# Designing a minibinder for a MarR family regulator

The target is a bacterial transcriptional regulator of the MarR family, and the sequence shown may be just one domain of it.

Target sequence: MKSHLMLSRKILAEAAKIGLTAGQPKVLDFLRVHEEADQKTIASYCEIEQATAGSILLRMEKAGLIVRRQHEGNRRSLFVSLTDKGKEAARQTELIFRQAEEPVAAVLTEEEQEMLKELLIKVNNAISDHTS

Its binding site is almost entirely helical and mixes hydrophobic side chains with charged and polar ones. The binder is a 64-residue miniprotein that meets it with three helices and the loop between the second and third.

Starting design: SSEESAEEIIRKAREYVKELVKKHGKEEVREIGEAALKLYRRYGPSSKLFPAGILLLSFVEEEN

Structure prediction before any mutation:
Amino acid sequence: MKSHLMLSRKILAEAAKIGLTAGQPKVLDFLRVHEEADQKTIASYCEIEQATAGSILLRMEKAGLIVRRQHEGNRRSLFVSLTDKGKEAARQTELIFRQAEEPVAAVLTEEEQEMLKELLIKVNNAISDHTS
Amino acid sequence: SSEESAEEIIRKAREYVKELVKKHGKEEVREIGEAALKLYRRYGPSSKLFPAGILLLSFVEEEN
Repeated sequence: MKSHLMLSRKILAEAAKIGLTAGQPKVLDFLRVHEEADQKTIASYCEIEQATAGSILLRMEKAGLIVRRQHEGNRRSLFVSLTDKGKEAARQTELIFRQAEEPVAAVLTEEEQEMLKELLIKVNNAISDHTS
Repeated sequence: SSEESAEEIIRKAREYVKELVKKHGKEEVREIGEAALKLYRRYGPSSKLFPAGILLLSFVEEEN
């Protein structure tokens, strides 16, 4: 079965319709949730090199999806946040993800999905207790 | 103790994945887990399937 290939193709096709390229959806989603972050934090979260993150952010800025600004008193760091256009693209990206996941998620019932979510939370908590 | 609680929680998770494998098939469960992890790595926390992917892949291969 090739569910992840079909899923990847659908996400790429839908993202391209709203002008997004590789790497941009994850940045949009991060900033939707965290509102603002510097490039170092974004690169770390996205698990990409600083130069790659810089290139992605430059293209997003040119497309009007983000702004970069210095905070008063912190001229070494540029902080990235979404524009109104970027917030709409982030909302559309979330919808694209949910729609693409639907055929794969439908193999599992909603009860099965919720049980797995609950179990993962419990497992993560149990593992955290062992890291001390 | 928390160690006993952790072992019981992990055992329940393992058993639940085994039930899903029995119900849906091992290959199907593996594909869902792989898709979920690839979506998370590529798109982050917006992936609804990510919690499923971690548990499914952790235990899907224990059938022998």

All structures and binding effects described here come from computational prediction rather than measurement. Each mutant is made from the current lead, the best design so far, and compared with it. Mutations are always in the binder, and target residues are identified as such.

## The loop and its neighboring helices

Q: Is E28L+R41Y+K48Y predicted to be a stronger or weaker binder than the starting design?

A: Weaker. In the starting design, E28 rests against target V107, while R41 and K48 make hydrogen bonds involving backbone atoms with target K26 and E101, respectively. The mutant trades three charges for hydrophobic or aromatic groups. It cannot be placed reliably on the target, so its contacts offer no explanation.

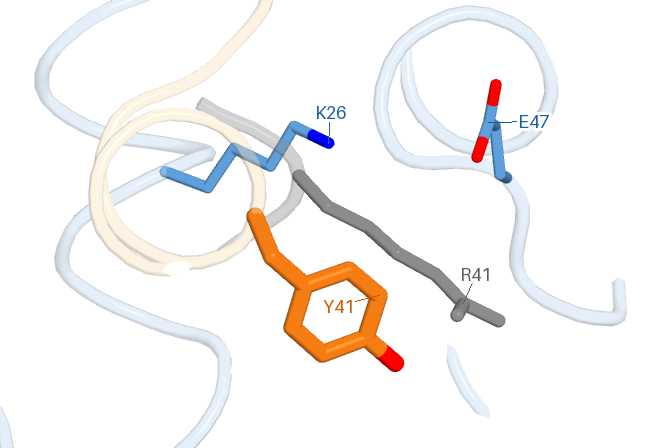
R41Y is overlaid on the earlier design's pose near target K26 and E47, with the old side chain gray, the new one orange and target residues blue. Dashes in these pictures mark polar contacts in a single prediction; only those that persist from model to model count as bonds in the text.

Q: How would S47N+K48S change the interaction with the target?

A: It is expected to weaken it. S47 hydrogen-bonds to target E101, and K48 sits near the like charge of target R98. Removing that repulsion might help, while the longer asparagine might miss the serine's bond. Without a dependable model of this complex, neither idea can be checked.

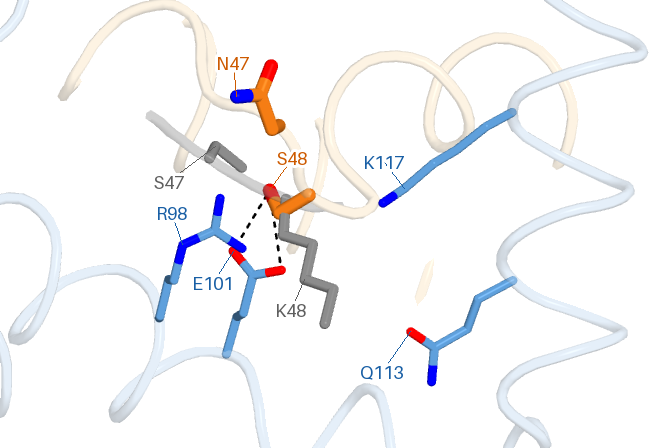
S47N and K48S are shown with target R98, E101, Q113 and K117.

Q: Would Y16A+K48D disrupt binding to the target?

A: Yes, predicted binding suffers. Y16 lies across target M115, L116 and L119, a hydrophobic patch that alanine is probably too small to cover. Aspartate could in principle complement target R98, but the mutant's placement is uncertain and the two effects cannot be separated.

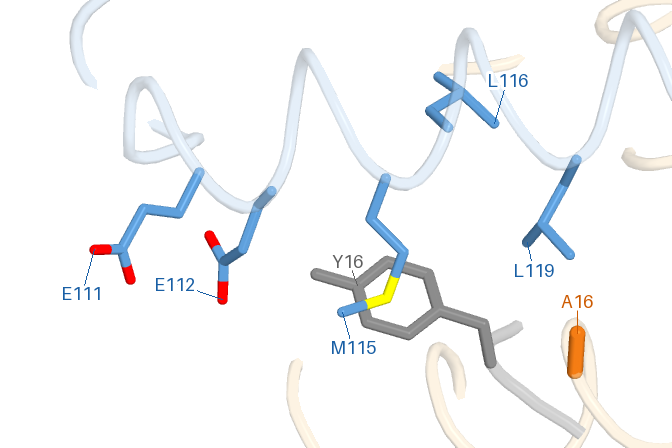
Y16A is shown with target E112, M115, L116 and L119.

## Helix faces along the interface

Q: Is H24R a weaker or stronger partner for the target?

A: Weaker, the prediction suggests. H24, on helix 1, touches target V107 and hydrogen-bonds to target E112. Arginine might seem a natural match for that glutamate, yet no convincing bound arrangement emerges. A ring may suit this spot better than a long, flexible, charged chain.

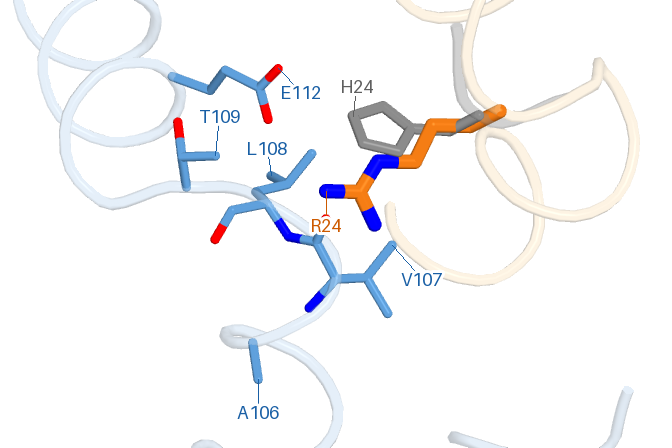
H24R is overlaid on the earlier design's pose beside target V107, L108 and E112.

Q: Does A6W gain or lose affinity for the target?

A: It loses predicted affinity. A6, early in helix 1, sits against target A126. Two alanines in contact leave little space, so tryptophan may simply be too large, although the modelled complex is too uncertain to show a clash.

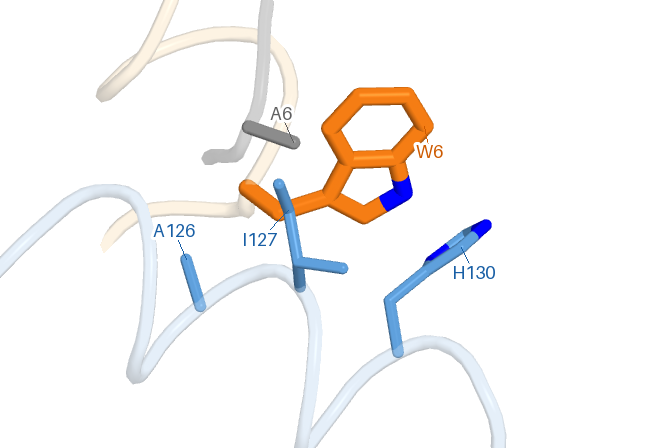
A6W is shown with target A126, I127 and H130.

Q: Is A35I+R41K+K48L worse at binding than the current lead?

A: Yes, it is computed to be worse. A35 contacts target H4, where a branched isoleucine needs more room. The other mutations alter the residues bonded to target K26 and E101. No trustworthy pose results, and no single mutation can be blamed.

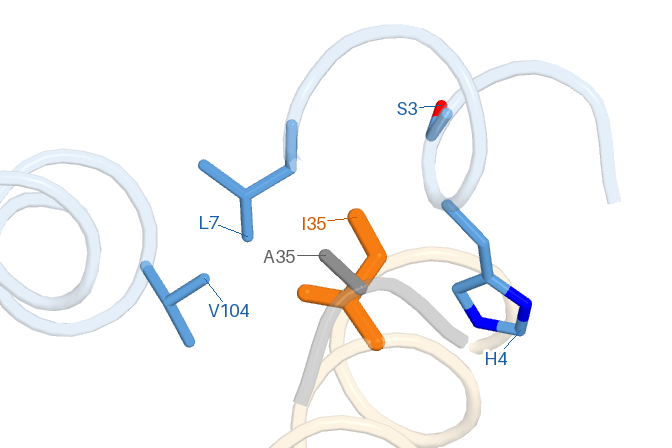
A35I is shown with target S3, H4, L7 and V104.

Q: Is R41Q+L55A a stronger or weaker binder than the current lead?

A: Weaker, by prediction. L55, on helix 3, nestles among target L116, L119 and L120, and alanine would probably leave a hollow there. R41Q also removes a charge beside target K26. Lost packing is a plausible cause, but the mutant's binding geometry is unresolved.

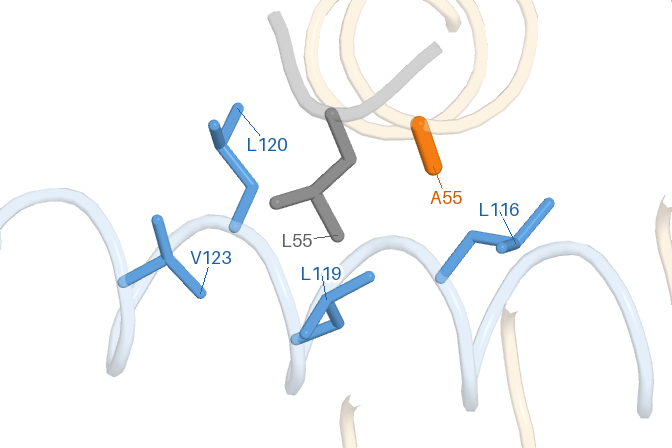
L55A is shown with target L116, L119, L120 and V123.

Q: How would A13I+A35I+L49V change the interaction with the target?

A: It would weaken it, according to the model. A13 only grazes target L119 and V123, A35 meets target H4, and L49 fits against target E101, V104 and A105. Two helix positions grow while a loop contact shrinks, and no reliable pose shows which matters. A35I has now appeared in two weaker mutants, though never alone.

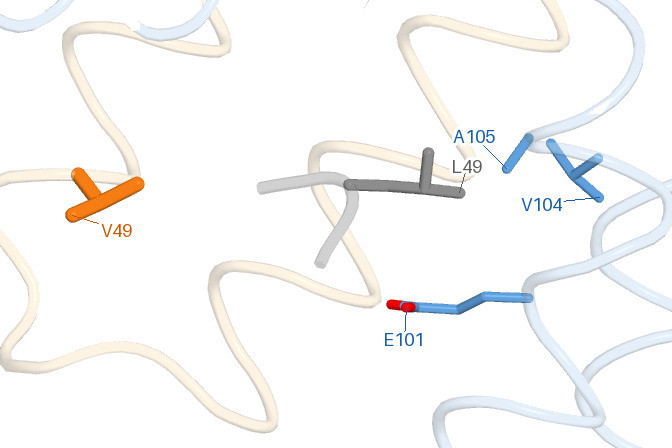
L49V is overlaid on the earlier design's pose with target E101, V104 and A105.

Q: Would H24Y+K38E disrupt binding to the target?

A: No, it greatly enhances predicted binding, and this mutant becomes the current lead. Y24 keeps histidine's contact with target V107 and its hydrogen bond to target E112. It also packs against target L108 and E112 and bonds to the backbone of target V107. On helix 2, E38 touches target H4 as lysine did and adds a hydrogen bond to target S8.

Nearby, E34, Y40 and R42 pick up contacts with target H4, E47 and L12, while R41, Y43 and S46 lose theirs with target K26, I11 and R32. Both the larger ring and the new hydrogen bonds may contribute.

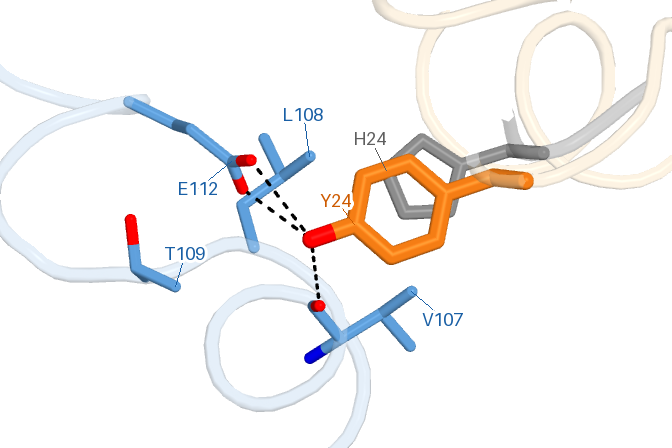
H24Y is shown with target V107, L108, T109 and E112.

## Where helix 2 meets the loop

Q: Is Y16F+Y43F a weaker or stronger partner for the target?

A: Weaker, it appears from the prediction. Each mutation removes a hydroxyl. F16 still covers target M115, L116 and L119. F43 keeps target F97 but loses the tyrosine's hydrogen bond to target D29, and exchanges target T93 and E94 for target I11 and L12. That makes position 43 the likelier cause, though it is not tested alone.

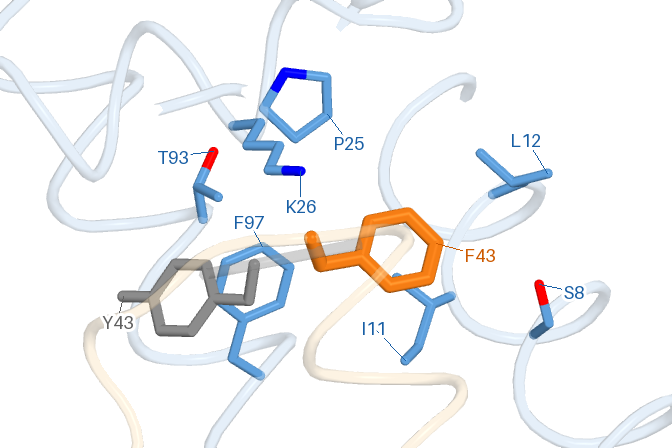
Y43F is shown with target I11, L12, T93 and F97.

Q: Does R42L gain or lose affinity for the target?

A: It gains predicted affinity and is carried forward. R42 hydrogen-bonds to target S8 and leans on target L12 and F97. Leucine gives up the bond and packs against target S8 and I11, while R41 regains its backbone bond with target K26. This largely hydrophobic patch probably accommodates leucine more readily than a charged group.

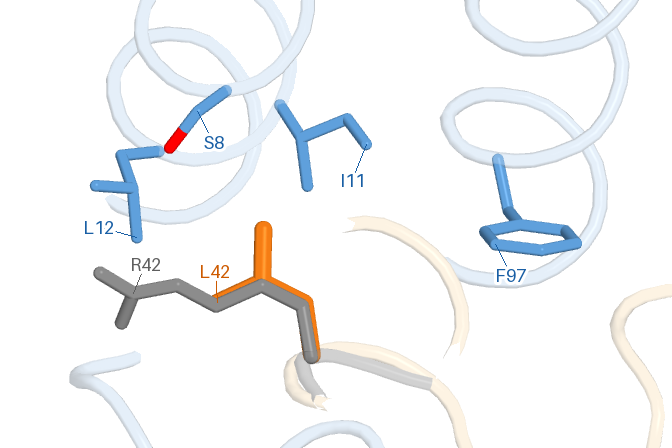
R42L is shown with target S8, I11, L12 and F97.

Q: Is E38Q+Y43T+S46I worse at binding than the current lead?

A: Yes, its modelled binding is worse. Q38 touches target H4 but lacks glutamate's bond to target S8. Y43 and S46 both hydrogen-bond to target D29, and neither replacement does: T43 reaches only target F97, and I46 lies against target E94 and F97. The new packing seems a poor substitute for those polar links.

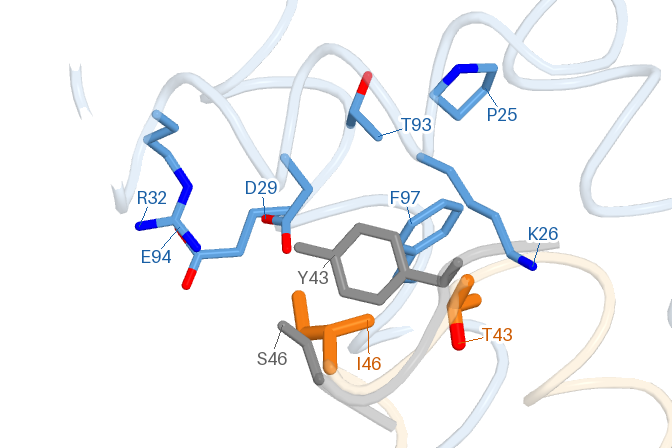
Y43T and S46I are shown with target D29, R32, T93, E94 and F97.

Q: Is A13L+G44L a stronger or weaker binder than the current lead?

A: It is predicted to be far weaker. L13 contacts target L119, as alanine already does in the lead. G44 only brushes target K26, whereas L44 presses against target K26 and Y45. Elsewhere, Y16 loses target L119, and F50 and I54 lose target L120. The added bulk may shift the binder off these leucines, or the loop may need glycine's flexibility.

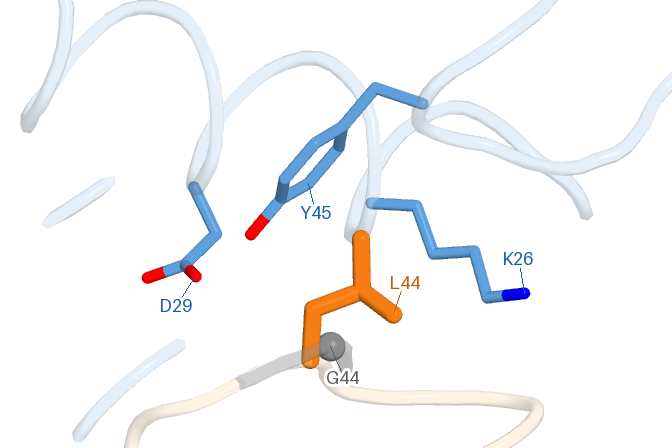
G44L is shown with target K26, D29 and Y45.

Q: How would P45E+K48L+A52I change the interaction with the target?

A: It is expected to strengthen it, and all three mutations join the lead. E45 keeps proline's contact with target Y45 and adds a backbone hydrogen bond to it. L48 retains the backbone bond with target E101 and packs against target R98, without lysine's like charge. On helix 3, A52 scarcely reaches the target, while I52 meets target Q113, L116 and K117. K48L also appeared in a weaker mutant, so the credit belongs to the combination.

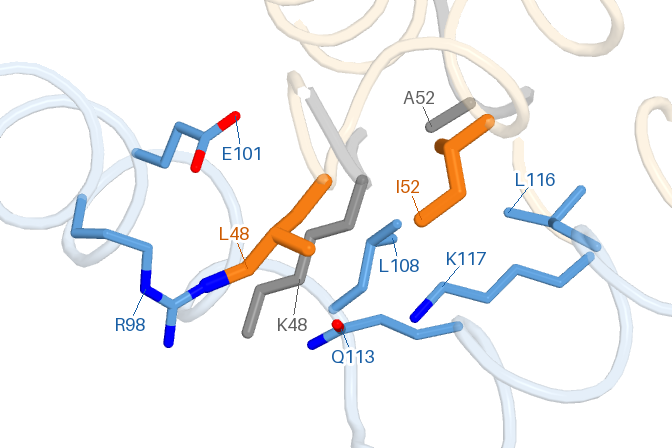
K48L and A52I are shown with target R98, E101, Q113, L116 and K117.

## Hydrophobic patches and their rims

Q: Would K12E+L39M disrupt binding to the target?

A: No, computed binding improves, and both mutations are kept. K12 has no consistent target contact, whereas E12 forms a salt bridge with target K122 and touches target L119. M39 preserves leucine's contacts with target L7, I11, F97 and E101 and also reaches target S8. Charge pairing, methionine's flexibility or both could explain the gain, which comes even though Y24 loses its bond to the backbone of target V107.

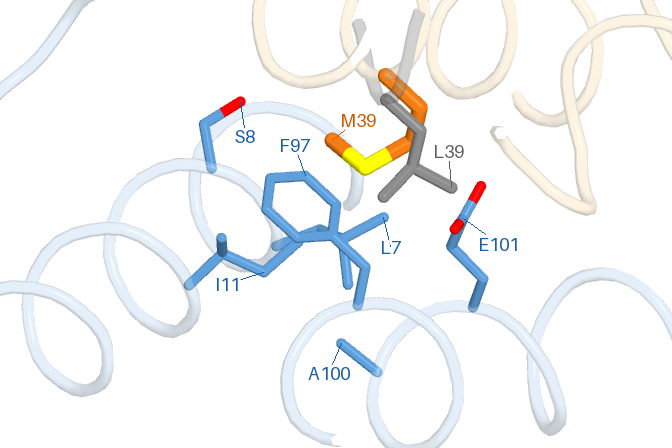
L39M is shown with target L7, S8, I11, F97 and E101.

Q: Is E34T+L56E a weaker or stronger partner for the target?

A: Much weaker, the model indicates. Position 34 touches target H4 either way. L56 rests on target L116, but E56 finds no lasting partner, and I52 and L55 shift toward target L116, losing target K117 and L120. Putting a charge beside this hydrophobic patch is the more likely culprit.

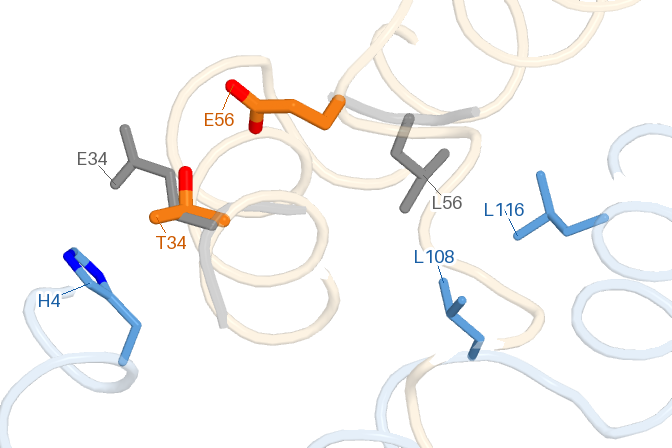
E34T and L56E are shown with target H4, L108 and L116.

Q: Does Y16L+P51F gain or lose affinity for the target?

A: It loses a great deal of predicted affinity. L16 still touches target M115, L116 and L119, and position 51 switches from target K117 to target L120. These contacts do not account for so large a drop. Leucine may cover the patch less fully than a ring, or proline may help shape the start of helix 3.

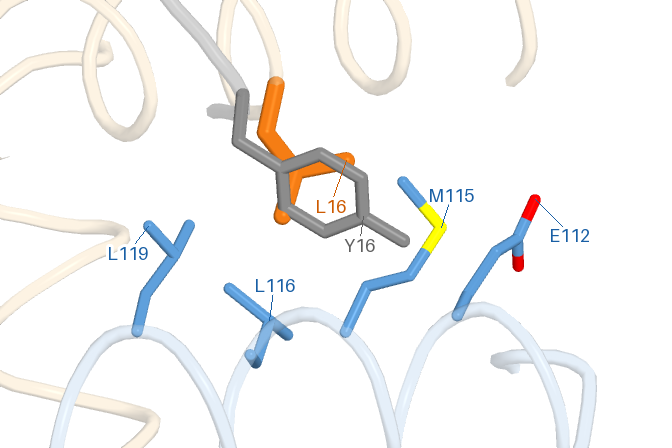
Y16L is shown with target E112, M115, L116 and L119.

## The whole interface

The best design overall is K12E+H24Y+K38E+L39M+R42L+P45E+K48L+A52I. It is predicted to bind far better than the starting design, and its interface is modelled with confidence.

Final sequence: SSEESAEEIIREAREYVKELVKKYGKEEVREIGEAALEMYRLYGESSLLFPIGILLLSFVEEEN

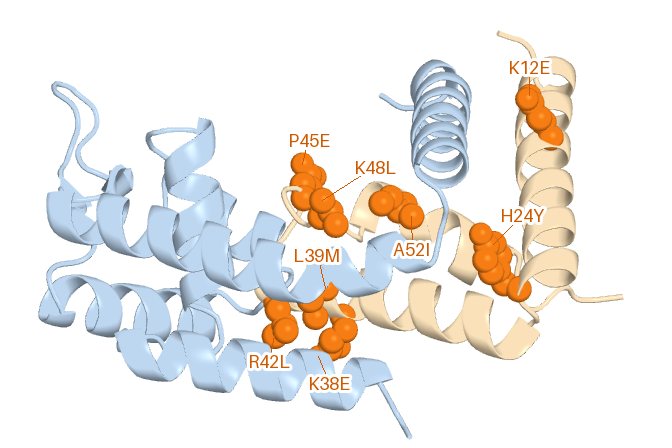
The final complex is shown with the target pale blue, the binder pale orange and the side chains that differ from the start as orange spheres.

The predictions favor broad hydrophobic coverage of the target helix bearing M115, L116, L119 and L120, supplied by binder Y16, L20, I54, L55 and L56, with P51 and I52 alongside. At the rim, they favor complementary charges: E12 for target K122 and K23 for target E112. Tyrosine suits position 24, where it can both pack against target V107 and L108 and bond to target E112.

Along helix 2, the favored design places glutamate at 38 near target S8, and nonpolar M39 and L42 around target F97. Y43 and S46 offer hydroxyls to target D29. Loop residues 47 to 49 hydrogen-bond with target E101, with leucines at 48 and 49 adding packing.

The predictions argue against tryptophan at 6 and arginine at 24. With less certainty, because these mutations came in groups, they also discourage shrinking Y16 or L55, removing the hydroxyls at 43 and 46, adding bulk at 13, 35, 44 or 51, and placing a charge at 56.